Q: A phenylalanine on a helix of the target sits among several aromatic side chains of the binder. What are these two proteins?

A: The target is GM2A protein from Branchiostoma, possibly just one domain of it, and the binder is a nanobody. Every structure and binding effect here comes from computation, not measurement.

Q: Here are the sequences, each numbered consecutively, with no antibody numbering scheme.

Target: MILKTALFVAMVMVFTPASESHSFSDCGGSAIKVDFGSIRLPDPIVLRAGRQESIGVKASLKKDLPDRLKVKVKVEKKILWGYVTVPCVNELGSCTYDIACNTPIVSQLGIKCPVKAGDHNLNKVITIPNISIPSFLASGQYKLRAEVRSYYSGEMLGCGQAQLAIST

Starting nanobody: QVQLQESGGGLVQPGGSLRLSCTASESISSLFSMGWYRQISGKERELVARIFNQGGLTDYSDSVKGRFTITRDNTKNTVYLQMNSLKRGDTAVYYCNAYKVTEQKMYEIWGQGTQVTVSS

Predicted complex (target, then binder):
């Protein structure tokens, strides 16, 4: 449960909409192009256990994805003098994820492997898990960067950056 | 479990200075952050100042910015709060705080508190 939800939350945080408190940009990659205008996400994101949130994103793939990916996420919290890196704790935060087609999150997101070139539409309702986060990290402004790489070659297939408002 | 020992509280006149110290029972270089919160009578505990292990980044509440300075000495496993230009409104119990990070959990650690009283 926690692994599945933590990984899903990390992926959602990579692909969030432009709004009053959210912004997004492309940071490169050879294959994955996200339609930032298509992103659906609460504003602010409410990380309260048991809460159900609807998320959505469309993306275009220039080529088939390999069957195993390395997803590296960096999460930073805004403080007075800049940003502090949020550590990886119980697979949430600045974590690196090893995602293969047989990883349960893939089927739970409704993703069919092999993931073929072309257009993809992800829409899901998720339930926020019980997340043990210190109060000073729970609410505020966050900066995320997510890099999607081939596990085998290390090729960067996609990269997204976001600034998000999160509350609890 | 990490233990925090505070010292340096006391009675001081308005405009005076105090330095609080907080010594950890293990290396502070392994802690995510250390800092000070205060509880003014009848109010919720609030951040005063925090220092992060990452690059020595610091954070201050608006009410103390420019008057208080947080520093650390890794060789003594100690964090200091230099409090200058003290005001009556700074009267509170000051608590040392730390966060320790493991792969599974982020642990919140508190000292016992030390009273600071600013009175003429």
């Amino acid at each position: 449960m926690i692994l599945k939800t933590a990984l899903f939350v990390a992926m959602v945080m990579v692909f969030t909409p432009a709004s009053e408190s959210h912004s997004f940009s492309d940071c490169g990659g050879s294959a994955i192009k996200v339609d930032f205008g298509s992103i659906r996400l609460p504003d602010p994101i409410v990380l309260r256990a048991g809460r159900q949130e609807s998320i959505g994103v469309k993306a275009s793939l220039k080529k088939d994805l390999p069957d195993r990916l390395k997803v590296k996420v960096k999460v930073e919290k805004k403080i007075l003098w800049g940003y502090v890196t949020v550590p990886c704790v119980n697979e949430l935060g600045s974590c690196t994820y090893d995602i293969a087609c047989n990883t349960p999150i893939v089927s739970q997101l409704g993703i069919k492997c092999p993931v073929k070139a072309g257009d993809h539409n992800l829409n899901k309702v998720i339930t926020i898990p019980n997340i043990s986060i210190p109060s000073f990290l729970a609410s505020g402004q966050y900066k995320l960067r997510a890099e999607v790489r081939s596990y085998y070659s290390g090729e960067m297939l996609g990269c997204g950056q976001a600034q998000l408002a999160i509350s609890t | 479990q990490v233990q925090l020992q505070e010292s340096g509280g006391g009675l001081v006149q308005p405009g005076g200075s105090l330095r609080l110290s907080c010594t950890a029972s293990e290396s502070i270089s392994s802690l995510f952050s250390m800092g000070w919160y205060r509880q003014i009578s009848g109010k919720e505990r609030e951040l005063v100042a925090r220092i992060f292990n990452q690059g020595g980044l610091t954070d201050y509440s608006d009410s103390v910015k420019g008057r208080f300075t947080i520093t650390r000495d890794n060789t003594k496993n100690t964090v200091y709060l230099q409090m200058n230009s003290l005001k009556r409104g700074d009267t509170a119990v000051y608590y040392c705080n730390a966060y320790k990070v493991t792969e599974q959990k982020m642990y919140e650690i508190w000292g016992q508190g030390t009273q600071v009283t600013v009175s003429s």

How do they meet?

A: That phenylalanine, the target's Phe136, lies against the binder's Phe32 in CDR1, Arg50 and Phe52 in CDR2, and Tyr99 in CDR3. CDR2 also covers the target's strand residues Ile79, Val84 and Thr85, while CDR3 reaches its loop residues Pro87, Asn90 and Pro134. Each candidate is built on and compared with the best so far, the working design.

Q: Is a candidate with p.Asp59Arg and p.Gln104Tyr expected to keep, gain or lose binding?

A: It is likely to lose binding. In CDR2, Asp59 grazes the target's Ile79 and Leu80, whereas arginine grazes its Phe136. Position 104 in CDR3 stays at the fringe of the target's Val89 and Asn90. Neither larger side chain finds a firm contact, and the binder's Leu57 and Met106 lose the target's Ile79 and Leu137, respectively. The pair is dropped.

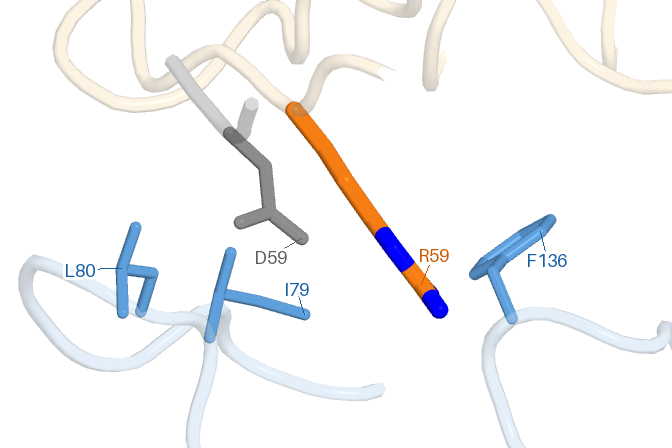
The p.Asp59Arg substitution, old side chain in gray and new in orange, with the target's Ile79, Leu80 and Phe136 in blue. Throughout, dashed lines are the polar contacts of just the one model drawn; a bond that most other predictions lack is treated as absent in the text.

Q: With p.Phe32Pro and p.Phe52Ser, does the nanobody bind more tightly or more loosely?

A: Far more loosely, by prediction. Both rings normally touch the target's Val84 and Phe136, with Phe32 also reaching its Pro87 and Phe52 its Ile79. The candidate cannot be placed reliably, so its contacts are unknown. Removing so much nonpolar surface probably undermines the fit, and both phenylalanines stay.

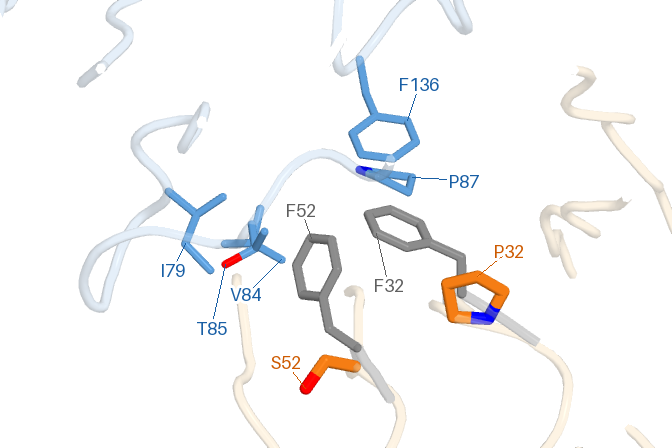
The p.Phe32Pro and p.Phe52Ser variant laid onto the earlier design's pose, with the target's Ile79, Val84, Pro87 and Phe136.

Q: What are p.Asn53Ser and p.Gly55Asn likely to do to binding?

A: Likely enhance it. Both are in CDR2, where position 53 has no lasting target contact before or after. Gly55 has none either, but Asn55 hydrogen-bonds to the backbone of the target's Tyr83. An amide suits a strand's exposed backbone and may explain the gain, although the serine could contribute. Both enter the working design.

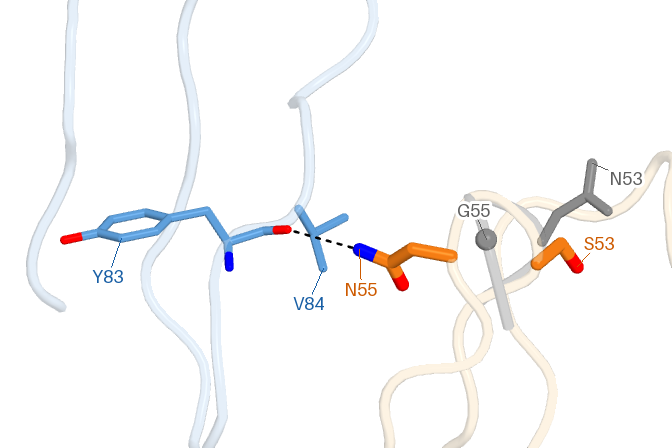
The p.Gly55Asn and p.Asn53Ser substitutions, with the target's Tyr83 and Val84.

Q: Characterise the effect of p.Thr102Ile on binding.

A: Favourable: predicted binding improves. Thr102 in CDR3 skims the target's Cys88 and Val89, and isoleucine makes no stable contact. Nearby, the binder's Val101 gains the target's Val89, while Gln104 meets the target's Cys88 and takes over from the binder's Glu103 in pairing backbones with the target's Asn90. The binder's Leu57 loses the target's Ile79. The benefit seems indirect, perhaps from a resettled loop, and Ile102 is carried forward.

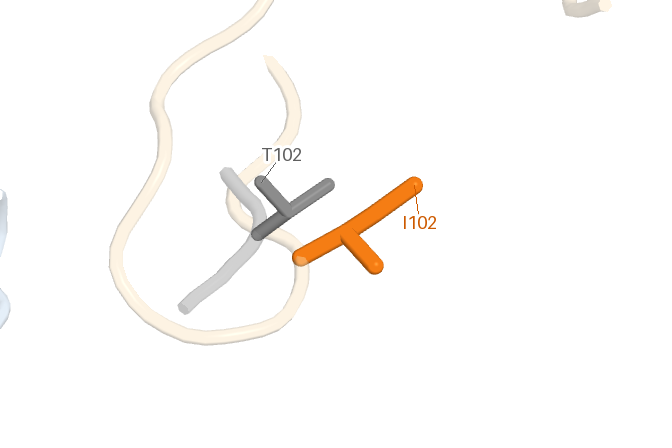
The p.Thr102Ile substitution, with no target residue near enough to draw.

Q: Should p.Arg50Ser keep, gain or lose binding?

A: It is expected to lose binding. Arg50 rests against the target's Phe136, which serine no longer reaches. The binder's Val101 and Met106 also lose the target's Val89 and Leu137, respectively, and new contacts around the target's Ile79 and Leu80 evidently do not compensate. Arg50 remains.

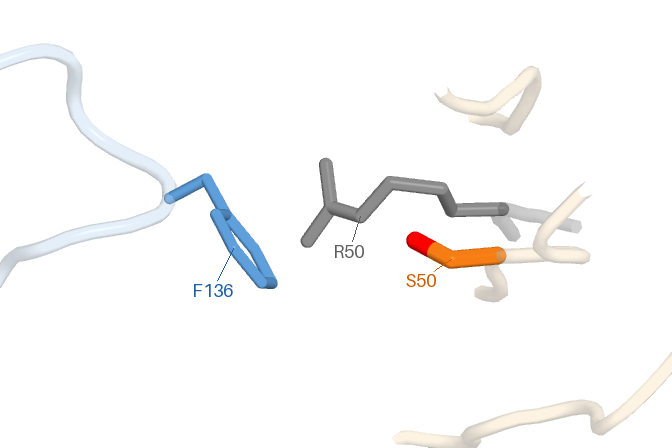
The p.Arg50Ser substitution beside the target's Phe136.

Q: Is binding tighter or looser with p.Phe52Leu and p.Asp59Lys?

A: It is computed to be much looser. In the working design, Phe52 spans the target's Ile79, Val84 and Phe136, and Asp59 touches its Ile79. The candidate has no trustworthy bound arrangement, so this pair alone cannot separate the lost ring from the reversed charge. Neither is adopted.

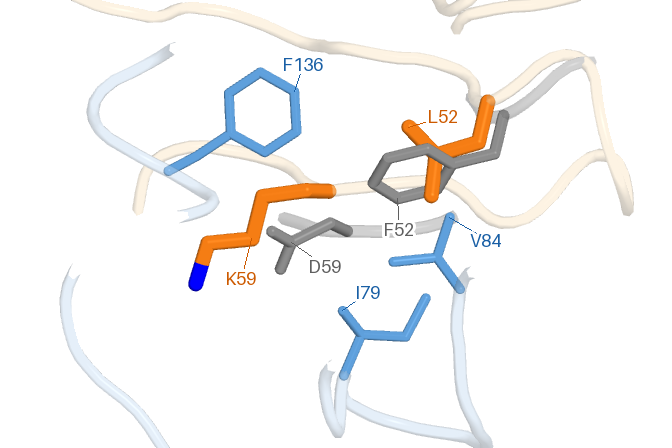
The p.Phe52Leu and p.Asp59Lys substitutions, with the target's Ile79, Val84 and Phe136.

Q: What is p.Met106Leu likely to do?

A: Likely very little. Met106 in CDR3 lies against the target's Val89, Pro134 and Leu137, and leucine retains Val89 and Pro134. A similarly sized hydrophobic side chain apparently serves this nonpolar patch about as well. The working design is unchanged.

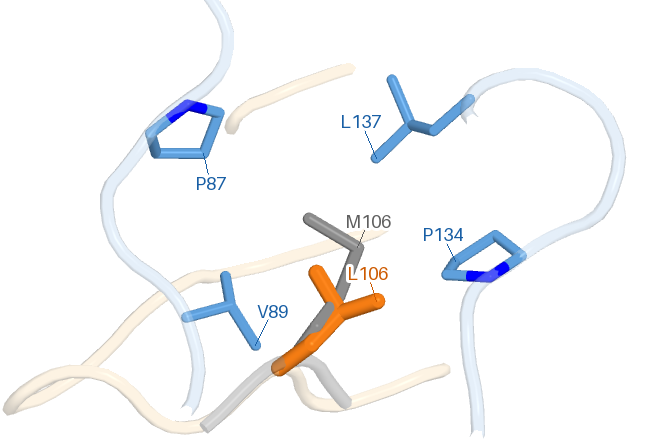
The p.Met106Leu substitution, with the target's Pro87, Val89, Pro134 and Leu137.

Q: Characterise the effect of p.Arg50Tyr.

A: Unfavourable: modelled binding suffers. Tyrosine still touches the target's Phe136, and the binder's Tyr37 gains a hydrogen bond to the target's Ser135, though the binder's Met106 loses the target's Leu137. Since serine and tyrosine both fall short, contact alone seems insufficient. Arginine's positive charge may suit the aromatic ring, or its flexibility may help. It stays.

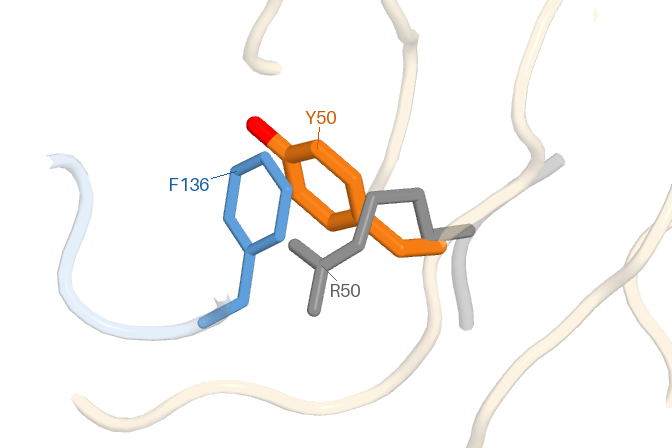
The p.Arg50Tyr substitution beside the target's Phe136.

Q: Is the p.Gln104Gly candidate expected to keep, gain or lose binding?

A: Likely to keep it. Gln104 touches the target's Cys88 and hydrogen-bonds to the backbones of its Asn90 and Glu91. Glycine preserves only the backbone pairing with Asn90, which suggests the glutamine side chain adds little. With nothing gained, glycine is not adopted.

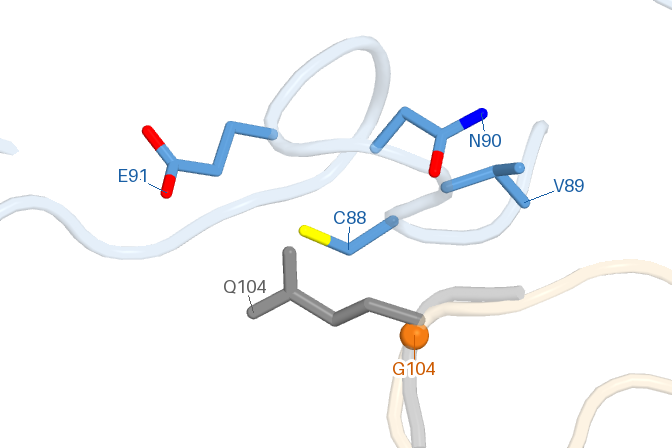
The p.Gln104Gly substitution, with the target's Cys88, Val89, Asn90 and Glu91.

Q: Does p.Phe52Met make binding tighter or looser?

A: Looser, according to the prediction. Methionine holds on to the target's Val84 but gives up its Ile79 and Phe136. A flexible chain is probably a poor stand-in for a broad, flat ring between the target's strand and helix. Phe52 is retained.

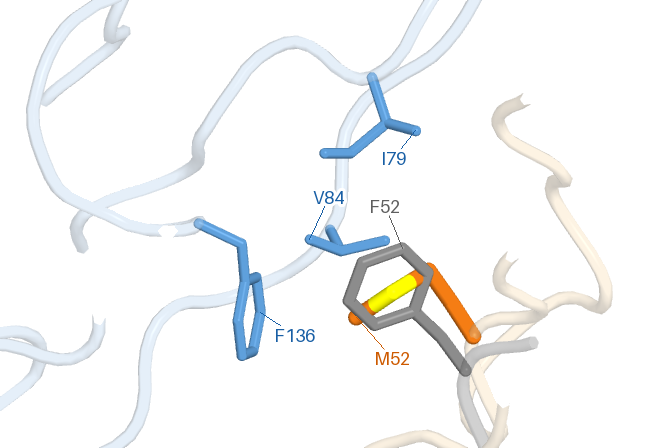
The p.Phe52Met substitution, with the target's Ile79, Val84 and Phe136.

Q: What are p.Phe32Tyr and p.Gln104Asn likely to do together?

A: Likely nothing appreciable. Tyr32 keeps the target's Pro87 and Phe136, and trades its Val84 and Leu137 for a hydrogen bond to its Thr85 backbone. Asn104 bonds to the backbones of the target's Asn90 and Glu91, and touches its Val89 and Asn90 instead of Cys88. The preserved ring may explain the tolerance, but the added hydrogen bonds bring no net benefit. Neither is carried forward.

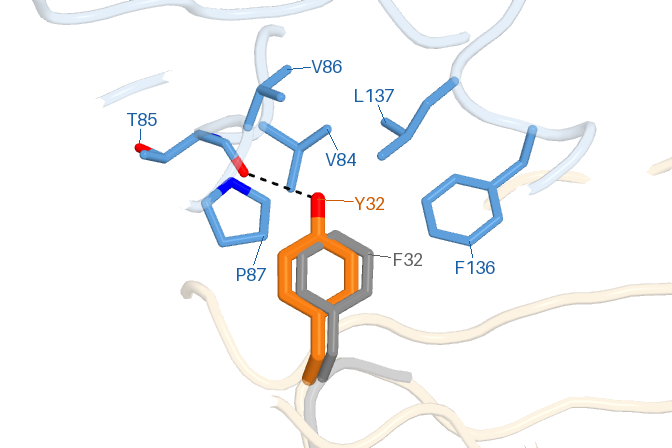
The p.Phe32Tyr substitution, with the target's Val84, Thr85, Pro87, Phe136 and Leu137.

Q: Characterise the effect of p.Ser33Ala with p.Met106Trp.

A: Favourable: binding is predicted to improve. Position 33 in CDR1 has no persistent target contact either way. Trp106 keeps methionine's contacts with the target's Val89, Pro134 and Leu137, and adds its Pro87 and Ile133. Elsewhere some contacts form and others lapse, including that of the binder's Phe32 with the target's Val84. The wide indole plausibly covers the nonpolar patch better, though alanine's share is unresolved. Both join the working design.

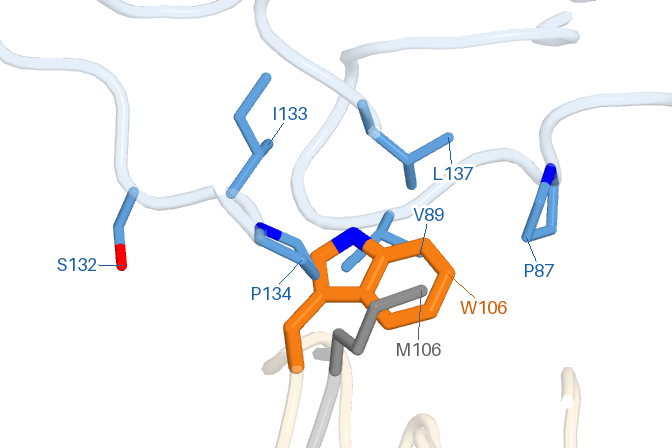
The p.Met106Trp substitution, with the target's Pro87, Val89, Ile133, Pro134 and Leu137.

Q: Should p.Phe52Leu on its own keep, gain or lose binding?

A: It is expected to lose a great deal. Leucine touches the same target residues as phenylalanine, Ile79, Val84 and Phe136, while the binder's Leu57 and Lys65 lose the target's Ile79 and Leu80, respectively. These contacts hardly explain so large a drop. Taken with methionine, the result suggests that aromatic shape matters beyond hydrophobicity. Phe52 stays.

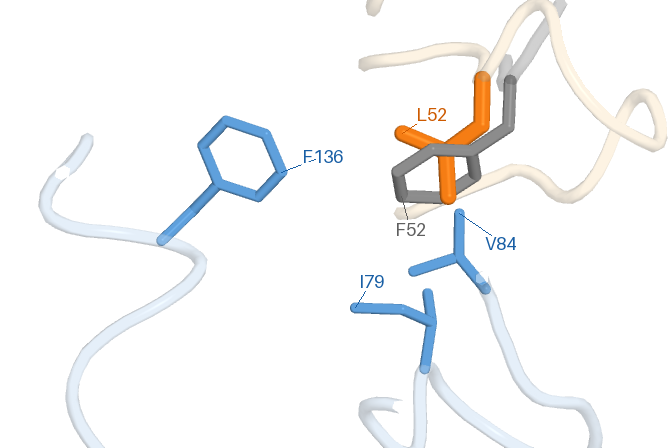
The p.Phe52Leu substitution, with the target's Ile79, Val84 and Phe136.

Q: Does the p.Gln104Pro candidate bind more tightly or more loosely?

A: Neither; it is modelled to bind about as well. Proline still touches the target's Asn90 but cannot donate a hydrogen bond. The binder's Glu103 bonds to that residue's backbone instead, possibly making up for the bond Gln104 provided. The working design keeps glutamine.

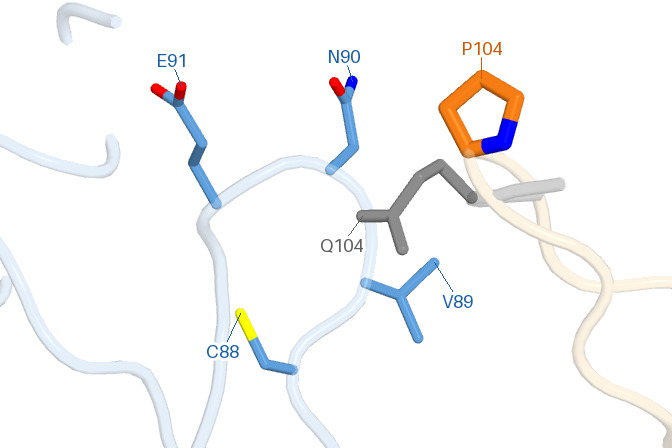
The p.Gln104Pro substitution, with the target's Cys88, Val89, Asn90 and Glu91.

Q: What are p.Phe32Leu and p.Arg50Pro likely to do to binding?

A: Likely diminish it greatly. Leu32 keeps the target's Pro87 but loses its Phe136 and Leu137, and Pro50 also leaves Phe136. The binder's Leu47 picks up that ring, but its Asn55 loses the bond to the target's Tyr83. Uncovering the helix and distorting the binder's backbone with proline could both contribute. The pair is discarded.

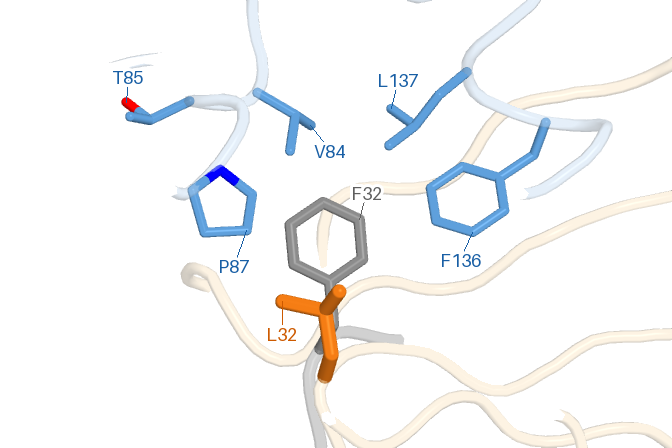
The p.Phe32Leu substitution, with the target's Val84, Pro87, Phe136 and Leu137.

Q: Characterise the effect of p.Phe32Val with p.Asp59Tyr.

A: Strongly unfavourable: computed binding suffers badly. Phe32 covers the target's Pro87, Phe136 and Leu137, whereas valine only brushes Phe136. Tyr59 meets the target's Ile79 more fully than aspartate does, and the binder's Trp106 exchanges the target's Ile133 for its Phe136. The missing ring is a plausible cause, though not an isolated one. Neither substitution is kept.

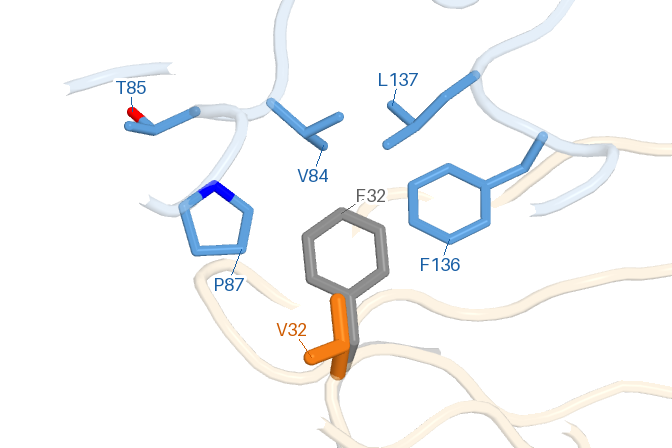
The p.Phe32Val substitution, with the target's Val84, Pro87, Phe136 and Leu137.

Q: Which design comes out best overall?

A: The one carrying p.Ser33Ala, p.Asn53Ser, p.Gly55Asn, p.Thr102Ile and p.Met106Trp. It is predicted to bind far better than the starting nanobody, with a confidently modelled interface.

Final sequence: QVQLQESGGGLVQPGGSLRLSCTASESISSLFAMGWYRQISGKERELVARIFSQNGLTDYSDSVKGRFTITRDNTKNTVYLQMNSLKRGDTAVYYCNAYKVIEQKWYEIWGQGTQVTVSS

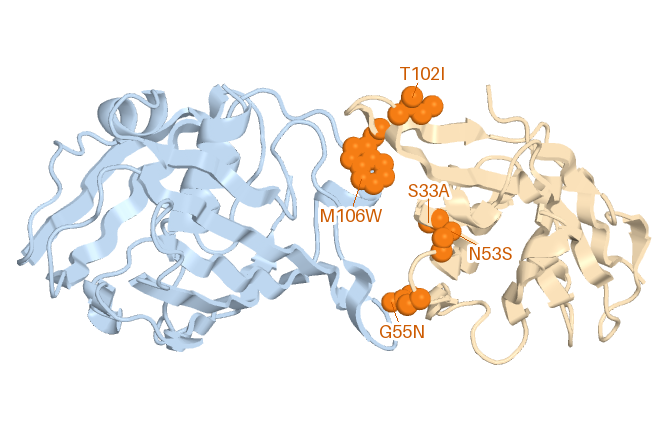
The final complex, target in pale blue and binder in pale orange, with side chains that differ from the start as orange spheres.

Q: What does this target want from a binder?

A: The predictions favour surrounding the target's Phe136 and its nonpolar neighbours, with phenylalanine at binder position 52, arginine at 50 and an aromatic ring at 32, alongside the untested Tyr99. They favour tryptophan at 106, over the target's proline-containing patch, and asparagine at 55, against its strand backbone, though each arrives with a partner substitution. Isoleucine at 102 appears to help indirectly, while 104 tolerates even glycine or proline.

They disfavour giving up the ring at 52 or the arginine at 50. Non-aromatic residues at 32 and replacements for Asp59 also fare poorly, but only ever appear in pairs, so those warnings are less certain.